# Editing a nanobody against an MftR C-terminal domain-containing protein

Target, an MftR C-terminal domain-containing protein from Mycobacteriaceae: MDSTFRFLGADAAELLDEFLGRRHPDLRERVRRSGTVPASDAELIMVALSEELTNNLDEDWEPAGYGRTVSAVMAAFNRTRIAEWP

Starting nanobody, numbered sequentially along the chain: QVQLAESGGGLVQAGGSLRLSCAASGRGFIILLMGWFRQAPGKERDFVAGINWLSGSTYYADSVKGRFTITRDNYKNTLYLQMDSLKPEDTAVYYCKGIATGADGPELISVWGQGTLVTVSS

Modelled complex:
Amino acid sequence: MDSTFRFLGADAAELLDEFLGRRHPDLRERVRRSGTVPASDAELIMVALSEELTNNLDEDWEPAGYGRTVSAVMAAFNRTRIAEWP
Amino acid sequence: QVQLAESGGGLVQAGGSLRLSCAASGRGFIILLMGWFRQAPGKERDFVAGINWLSGSTYYADSVKGRFTITRDNYKNTLYLQMDSLKPEDTAVYYCKGIATGADGPELISVWGQGTLVTVSS
Repeated sequence: MDSTFRFLGADAAELLDEFLGRRHPDLRERVRRSGTVPASDAELIMVALSEELTNNLDEDWEPAGYGRTVSAVMAAFNRTRIAEWP
Repeated sequence: QVQLAESGGGLVQAGGSLRLSCAASGRGFIILLMGWFRQAPGKERDFVAGINWLSGSTYYADSVKGRFTITRDNYKNTLYLQMDSLKPEDTAVYYCKGIATGADGPELISVWGQGTLVTVSS
């Protein structure tokens, strides 16, 4: 898949790119055109992922099914952001 | 890591009100979701209300809609549950739950508080 999110591992980047293509195509295109993920876009991505996670929780609010995939992508995305900020 | 501490439980007459608080503390985390669950004696733990910390969207169990209000204070990293028109059926230990990003590991962190007892007398 596209290398726009190559700062993530390959699996997480592919999943994030697929997710954005389905749910937020304009944001996906903006990030692709710029080749970067500014802080404001990263916040929008995290909000979007958090809403997808909320829709994929079990009765105890544990990630379930696709929610586990969303959870893993969020963790990988956030870990990269933390490493890049002082 | 993140820790959750609940407060505000107690004894109240039916028809009364209580406000629960849940303070999140720790380092290297971003709160994503927080919510309240409750467990009555001899029953399974049930969802009460929740909030998406990033978007602000709120969610309520049918049994509490119109009576309970969930809110947050982003400055204090604190979740609140305003409980009005309380009924004896609301008697339970109320638990705060959070889902947060951690600094380590490949998964989000799921954390529970210690619980706070709410007793509603008839």

Every structure and every effect on binding described here came from computation, not experiment.

## p.Thr101Val, p.Gly102Leu and p.Gly105Ser

In the binder's CDR3, Thr101 hydrogen-bonded to target Asn78, Gly102 grazed it, and the Gly105 backbone bonded to target Arg79. Following these edits, predicted binding was essentially unaltered, so the start remained the running best. Val101 still rested against Asn78, but both hydrogen bonds disappeared, suggesting that neither was essential.

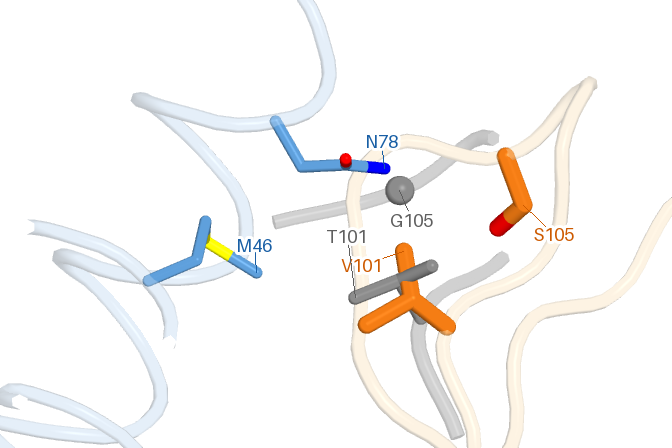
Close-up of p.Thr101Val and p.Gly105Ser, with old side chains gray, new ones orange, and target Met46 and Asn78 blue. Each close-up shows one of several predicted models, with close polar atoms joined by dashes; the text goes by what most predictions agree on, which may be fewer bonds.

## p.Gly35Ala, p.Gly50Gln, p.Ile51Leu and p.Leu54Val

Binder Gly35 (CDR1), Gly50 and Ile51 (CDR2) skimmed target Trp61, while Leu54 (CDR2) lay against target Met46, Val47 and Ser50. This mutant and the running best were predicted to bind about equally, and it was set aside. Val54 kept leucine's partners. Ala35 and Gln50 reached Trp61, but binder Phe47 lost it, so gains and losses may have cancelled.

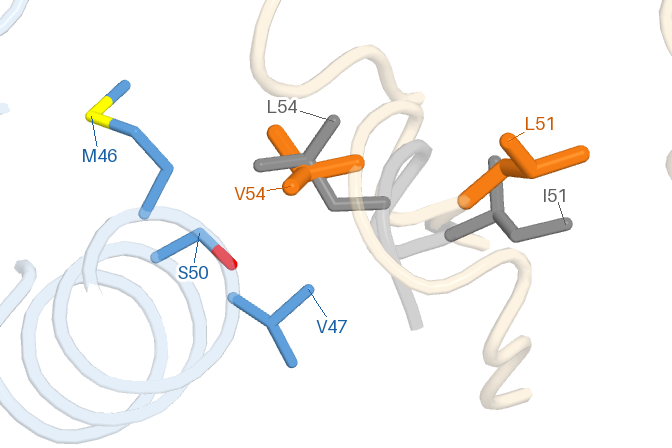
p.Leu54Val and p.Ile51Leu beside target Met46, Val47 and Ser50.

## p.Leu32Gly, p.Leu33Tyr and p.Gly105Tyr

In CDR1, binder Leu32 touched target Met74, and Leu33 met target Leu53 and Trp61; Gly105 bonded to target Arg79. For this mutant, predicted affinity fell relative to the running best. Tyr105 kept the backbone bond, but Gly32 hardly reached Met74 and Tyr33 lost Leu53. Thinner hydrophobic packing was a plausible cause.

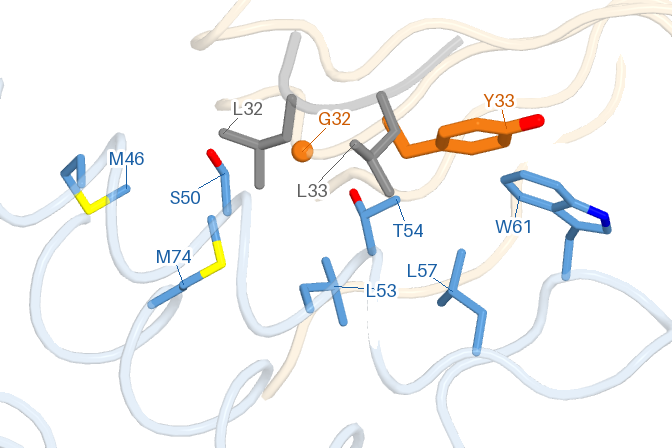
p.Leu33Tyr and p.Leu32Gly near target Leu53, Trp61 and Met74.

## p.Leu33Val, p.Asn52Leu and p.Lys97Ile

Binder Leu33 contacted target Leu53 and Trp61, and Asn52 (CDR2) hydrogen-bonded to target Ser50 and Thr54. Lys97 (CDR3) bonded to the target's Asp60 and Trp61 backbone and formed a salt bridge with Glu62. For the binder carrying these edits, predicted association was strongly disfavored relative to the running best. No reliable complex emerged. Leucine and isoleucine side chains cannot make those polar bonds, which may explain it.

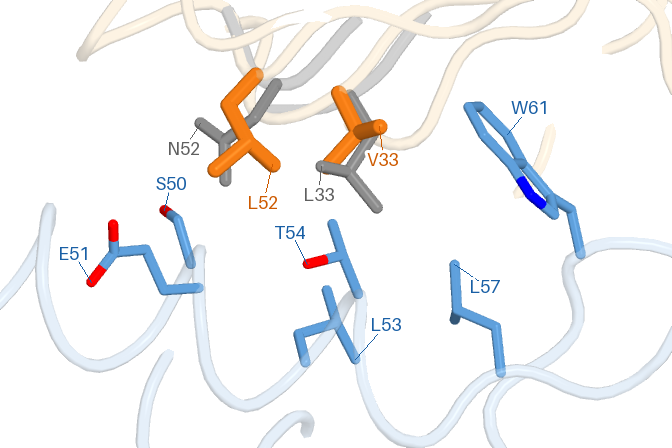
p.Leu33Val and p.Asn52Leu near target Ser50, Thr54 and Trp61.

## p.Leu33Lys, p.Asn52Val, p.Pro106Leu and p.Leu108Thr

Binder Leu33 and Asn52 engaged the target helix carrying Ser50, Leu53 and Thr54. In CDR3, Pro106 brushed target Arg79, and Leu108 covered target Ser71, Met74 and Ala75. Following these edits, predicted binding was greatly reduced. The binder's placement became uncertain, perhaps because a charge entered a hydrophobic contact while Asn52's amide was removed.

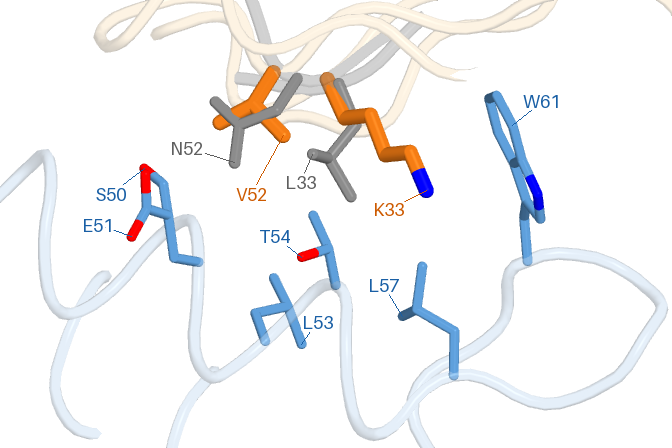
p.Leu33Lys and p.Asn52Val near target Ser50, Leu53, Thr54 and Trp61.

## p.Gly35Arg, p.Lys97His, p.Ile99Val and p.Gly105Ser

Binder Gly35 and Ile99 (CDR3) grazed target Trp61, Lys97 gripped that loop, and Gly105 bonded to target Arg79. Against the running best, the mutant was predicted to bind far more weakly. It had no dependable binding geometry. Histidine, shorter and mostly neutral, probably could not replace lysine, and Arg35 may have crowded Trp61.

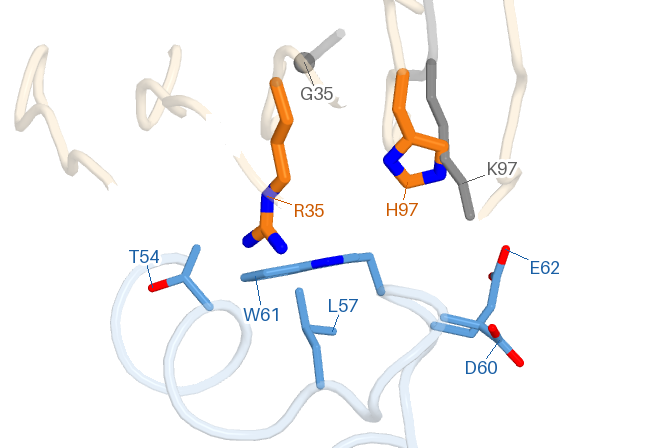
p.Lys97His and p.Gly35Arg beside target Asp60, Trp61 and Glu62.

## p.Gly50Tyr, p.Ser55Arg and p.Ser57Ala

In the binder's CDR2, Gly50 skimmed target Trp61, Ser55 leaned on target Glu51, and Ser57 just reached it. Here, computed affinity dropped sharply below that of the running best. No trustworthy arrangement was found, so contacts offered no explanation. Arginine could in principle pair with Glu51, but it or the tyrosine may have been too bulky.

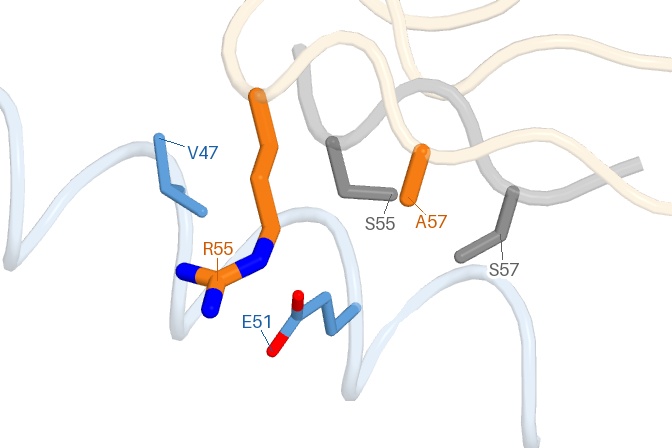
p.Ser55Arg and p.Ser57Ala beside target Val47 and Glu51.

## p.Asn52Gln, p.Ile99Met and p.Gly102Ala

Binder Asn52 bonded to target Ser50 and Thr54, while Ile99 lightly touched target Leu53, Leu57 and Trp61, and Gly102 grazed target Asn78. With these edits, modelled association was heavily disfavored. Met99 gained packing, and Gln52 retained bonds to Thr54 and the Ser50 backbone, but not the Ser50 side chain. Binder Leu33 also lost Leu53. The longer amide may have shifted the fit.

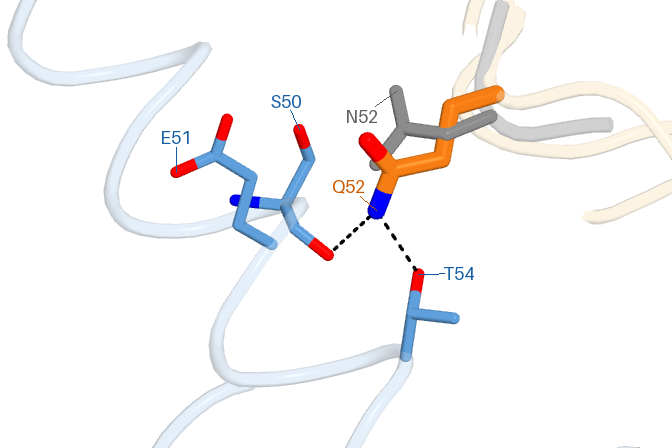
p.Asn52Gln with target Ser50, Glu51 and Thr54.

## p.Gly35Ser, p.Asn52His, p.Ile99Leu and p.Pro106Ala

Binder Asn52 held target Ser50 and Thr54; Gly35 and Ile99 brushed target Trp61, and Pro106 brushed target Ala75. Following these edits, predicted binding was much reduced. Ser35 reached Trp61 and Leu99 met target Pro63, but His52 bonded only to Thr54. The pattern suggested that asparagine's particular geometry suited Ser50, although position 52 never changed alone.

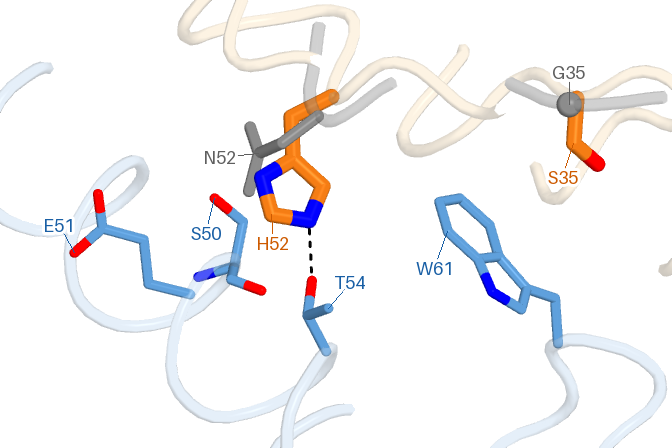
p.Asn52His and p.Gly35Ser near target Ser50, Thr54 and Trp61.

## p.Lys97Glu, p.Gly105Asp and p.Ser110Arg

Binder Lys97 paired with target Glu62, Ser110 (CDR3) hydrogen-bonded to the same glutamate, and Gly105 bonded to target Arg79. Compared with the running best, this mutant was expected to bind more weakly. Arg110 formed a replacement salt bridge, but Glu97 scarcely touched the loop and Asp105 lost Arg79. Relocating the positive charge apparently could not make up for the lost bonds.

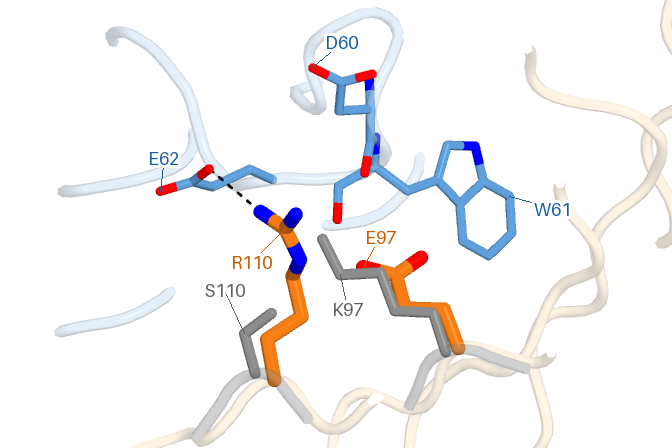
p.Lys97Glu and p.Ser110Arg beside target Asp60, Trp61 and Glu62.

## p.Leu32Glu, p.Gly50Asn and p.Ser55Asp

Binder Leu32 rested on target Met74, Gly50 skimmed target Trp61, and Ser55 met target Glu51. For this mutant, predicted affinity fell steeply. Glu32 gained a hydrogen bond to target Asn78, and Asn50 reached Trp61. However, Asp55 sat close to the like-charged Glu51, and Glu32 put a carboxylate against nonpolar Met74; either could have been costly.

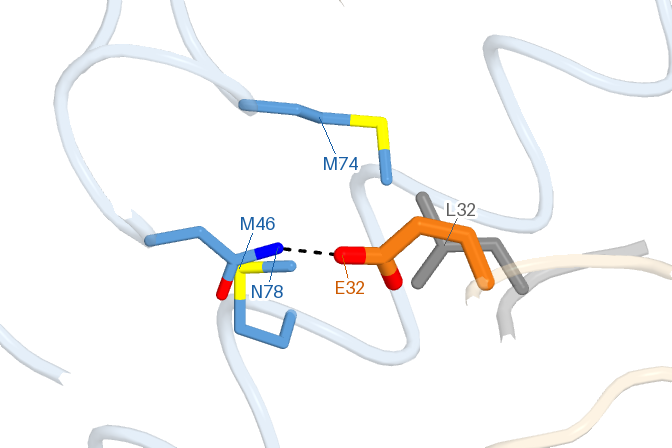
p.Leu32Glu with target Met46, Met74 and Asn78.

## p.Leu54Phe, p.Lys97Arg, p.Pro106Phe and p.Leu108Met

Binder Leu54 covered target Met46, Val47 and Ser50, and Lys97 held the Trp61 loop. Pro106 grazed target Arg79, while Leu108 spanned target Ser71, Met74 and Ala75. The mutant's computed association was disfavored relative to the running best. Phe54 and Arg97 preserved their predecessors' contacts, and Phe106 reached Arg79. Met108 kept only Ser71, making lost packing there one likely cause.

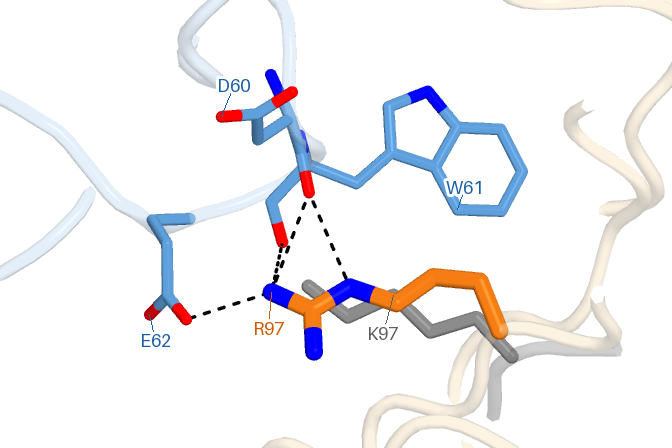
p.Lys97Arg with target Asp60, Trp61 and Glu62.

## p.Leu32Ile, p.Gly105Ser and p.Pro106Gln

Binder Leu32 touched target Met74, the Gly105 backbone bonded to target Arg79, and Pro106 lay loosely nearby. Following these edits, predicted binding was enhanced, and the mutant became the running best. The edited positions kept similar contacts, while binder Leu33 gained target Leu57 and Ile99 gained target Pro63. A subtle reseating may have helped, but no single edit could be credited.

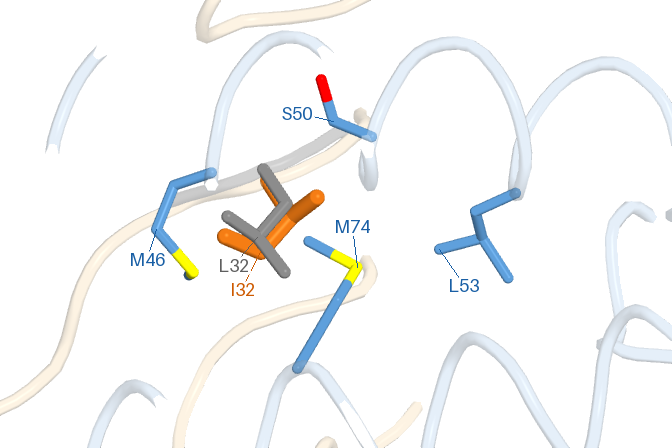
p.Leu32Ile among target Met46, Ser50, Leu53 and Met74.

## p.Gly50Arg, p.Asn52Val, p.Tyr59Arg and p.Thr101Asp

In the new running best, binder Gly50 grazed target Trp61, Asn52 bonded to target Ser50 and Thr54, and Tyr59 (CDR2) lay against Thr54 and Trp61. Thr101 touched target Asn78. The mutant was predicted to bind far more weakly. Asp101 gained a salt bridge to target Arg79, but Val52 made no hydrogen bonds and Arg59 had no lasting contact. The CDR2 losses probably outweighed the gain.

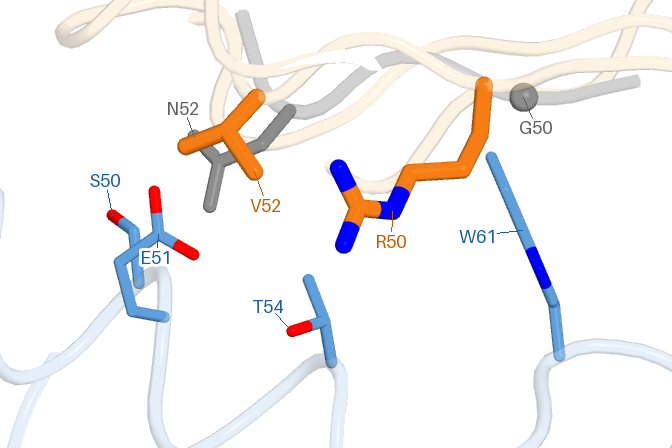
p.Asn52Val and p.Gly50Arg near target Ser50, Thr54 and Trp61.

## p.Ile32Val, p.Asp104Gly and p.Ser105Thr

Binder Ile32 met target Met74; in CDR3, Asp104 brushed target Arg79 and the Ser105 backbone bonded to it. Predicted affinity stayed roughly level, and the running best was retained. The contacts persisted, suggesting that a smaller branched hydrophobe sufficed against Met74. A backbone bond, meanwhile, can survive a change of side chain.

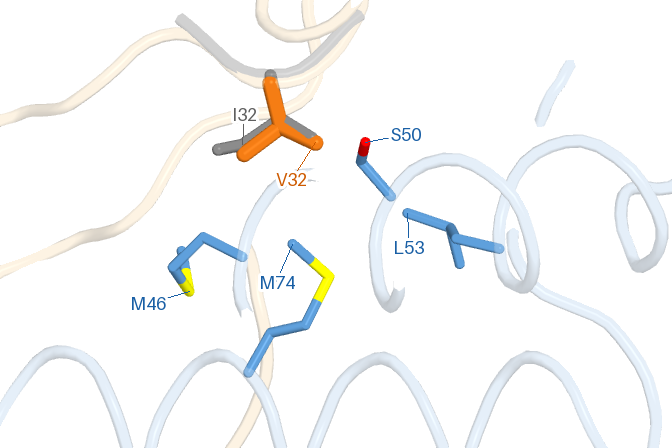
p.Ile32Val among target Met46, Ser50, Leu53 and Met74.

## p.Leu33Val, p.Thr101His and p.Gly102Thr

Binder Leu33 touched target Leu53, Leu57 and Trp61, Thr101 rested on target Asn78, and Gly102 had no stable partner. For the binder carrying these edits, predicted association was favored, making it the running best. Val33 kept only Trp61. His101 hydrogen-bonded to Asn78 and pressed against target Ala75 and Trp85, while binder Ile30 and Ala103 also reached Trp85. Histidine offers both a flat ring and polar nitrogens, which plausibly suited this mixed surface. Val33's presence here suggested that the earlier mutant carrying it had suffered mainly from its other edits.

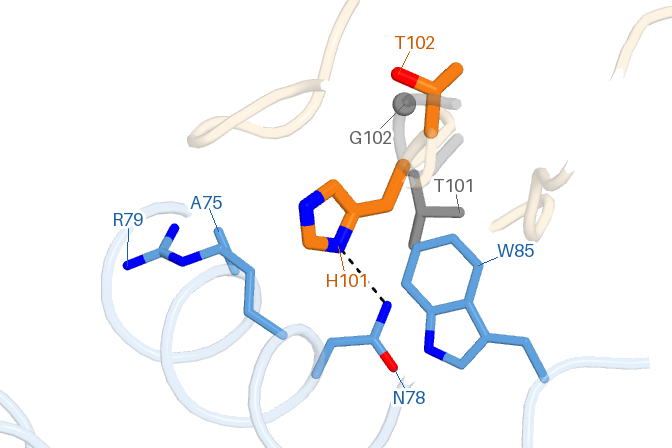
p.Thr101His and p.Gly102Thr near target Ala75, Asn78, Arg79 and Trp85.

## p.His101Leu, p.Thr102Leu and p.Gln106Gly

Binder His101 engaged target Ala75, Asn78 and Trp85, and Thr102 skimmed Trp85. Gln106 now hydrogen-bonded to target Arg79 and lay against it. Following these edits, predicted binding was reduced. Leu101 kept only its packing against Asn78, and Gly106 hardly met Arg79. Both losses probably mattered, though their shares could not be separated.

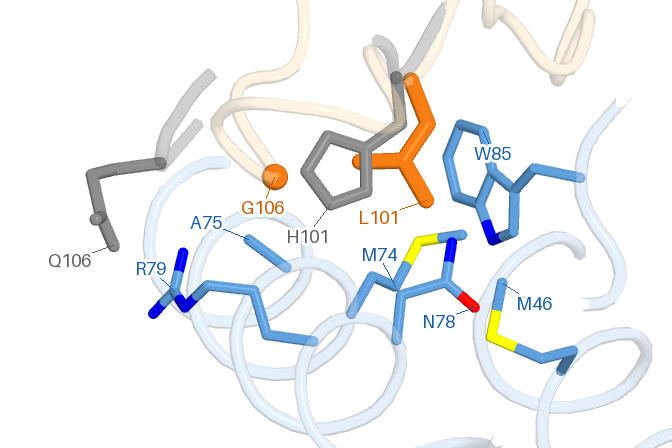
p.His101Leu and p.Gln106Gly near target Ala75, Asn78, Arg79 and Trp85.

## p.Ile32Asp, p.Ser105Asn and p.Ser110Ala

Binder Ile32 sat against target Met74, Ser105 now only grazed target Arg79, and Ser110 bonded to target Glu62. Beside the running best, this mutant was modelled as a far weaker binder. Asp32 largely lost Met74, Ala110 could not hydrogen-bond, and binder Ile30 and His101 left target Trp85. As with glutamate, an acid at position 32 seemed ill-suited to its nonpolar neighbor.

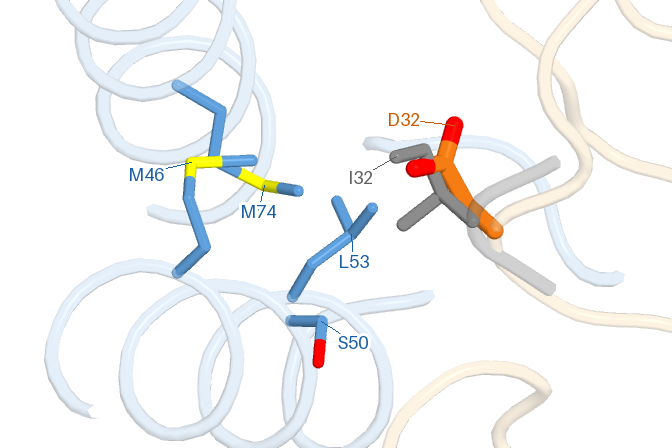
p.Ile32Asp among target Met46, Ser50, Leu53 and Met74.

## p.Gly28His, p.Ile30Met, p.Thr102Val and p.Asp104Gly

In CDR1, binder Gly28 brushed target Trp85, and Ile30 touched target Trp85 and Pro86. Thr102 skimmed Trp85, while Asp104 had no consistent contact. For this mutant, predicted affinity rose, and it became the running best. His28 and Met30 both lay against Trp85, though binder Ala103 lost it; Val102 and Gly104 remained peripheral. Better coverage of the tryptophan ring was a reasonable, unisolated explanation.

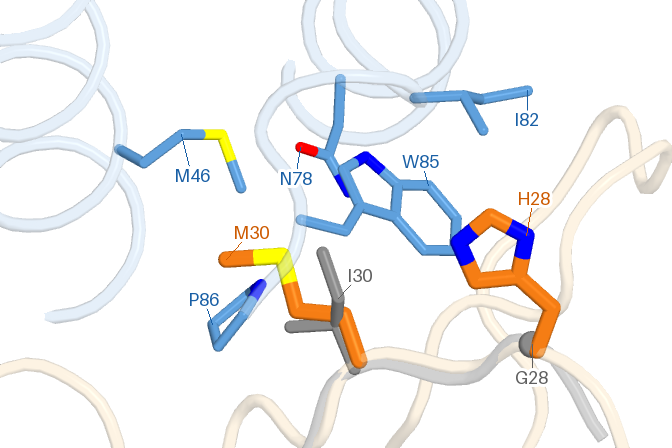
p.Ile30Met and p.Gly28His near target Ile82, Trp85 and Pro86.

## The final design

That mutant was the overall best, predicted to bind far better than the start, with a confidently modelled interface. It carried p.Gly28His, p.Ile30Met, p.Leu32Ile, p.Leu33Val, p.Thr101His, p.Gly102Val, p.Asp104Gly, p.Gly105Ser and p.Pro106Gln.

Final sequence: QVQLAESGGGLVQAGGSLRLSCAASGRHFMIIVMGWFRQAPGKERDFVAGINWLSGSTYYADSVKGRFTITRDNYKNTLYLQMDSLKPEDTAVYYCKGIAHVAGSQELISVWGQGTLVTVSS

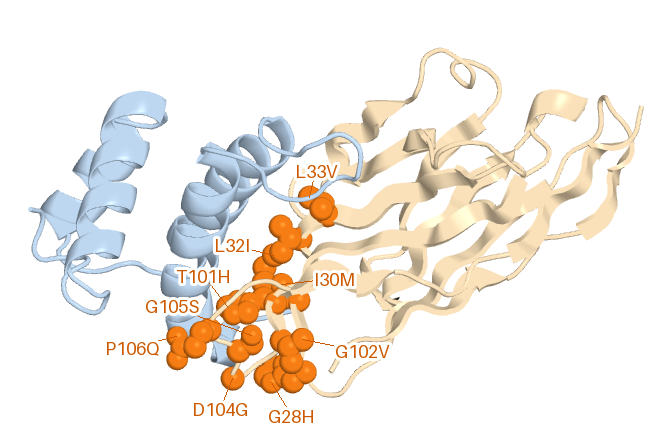
The final complex, with the target pale blue, the binder pale orange, and side chains differing from the start as orange spheres.

## What this target wants from a binder

At the target's Asp60–Glu62 loop, the predictions favored binder Lys97 for backbone bonds and a salt bridge, Ser110 for bonding to Glu62, and nonpolar packing around Trp61 from Val33, Phe37, Phe47 and Tyr59. Along the target helix from Met46 to Thr54, they favored Asn52's short amide, a hydrophobe at binder position 54, and serines at 55 and 57 facing Glu51.

Around target Met74, they favored branched hydrophobes, binder Ile32 and Leu108. Toward the target's C-terminus, they favored binder His101 against Asn78 and Trp85, Gln106 bonding to Arg79, and His28 and Met30 covering Trp85.

The predictions disfavored every mutant that replaced binder Asn52 or Lys97, put glycine or an acid at 32, lysine or tyrosine at 33, or aspartate at 55. Because edits always came in groups, these preferences remained inferences.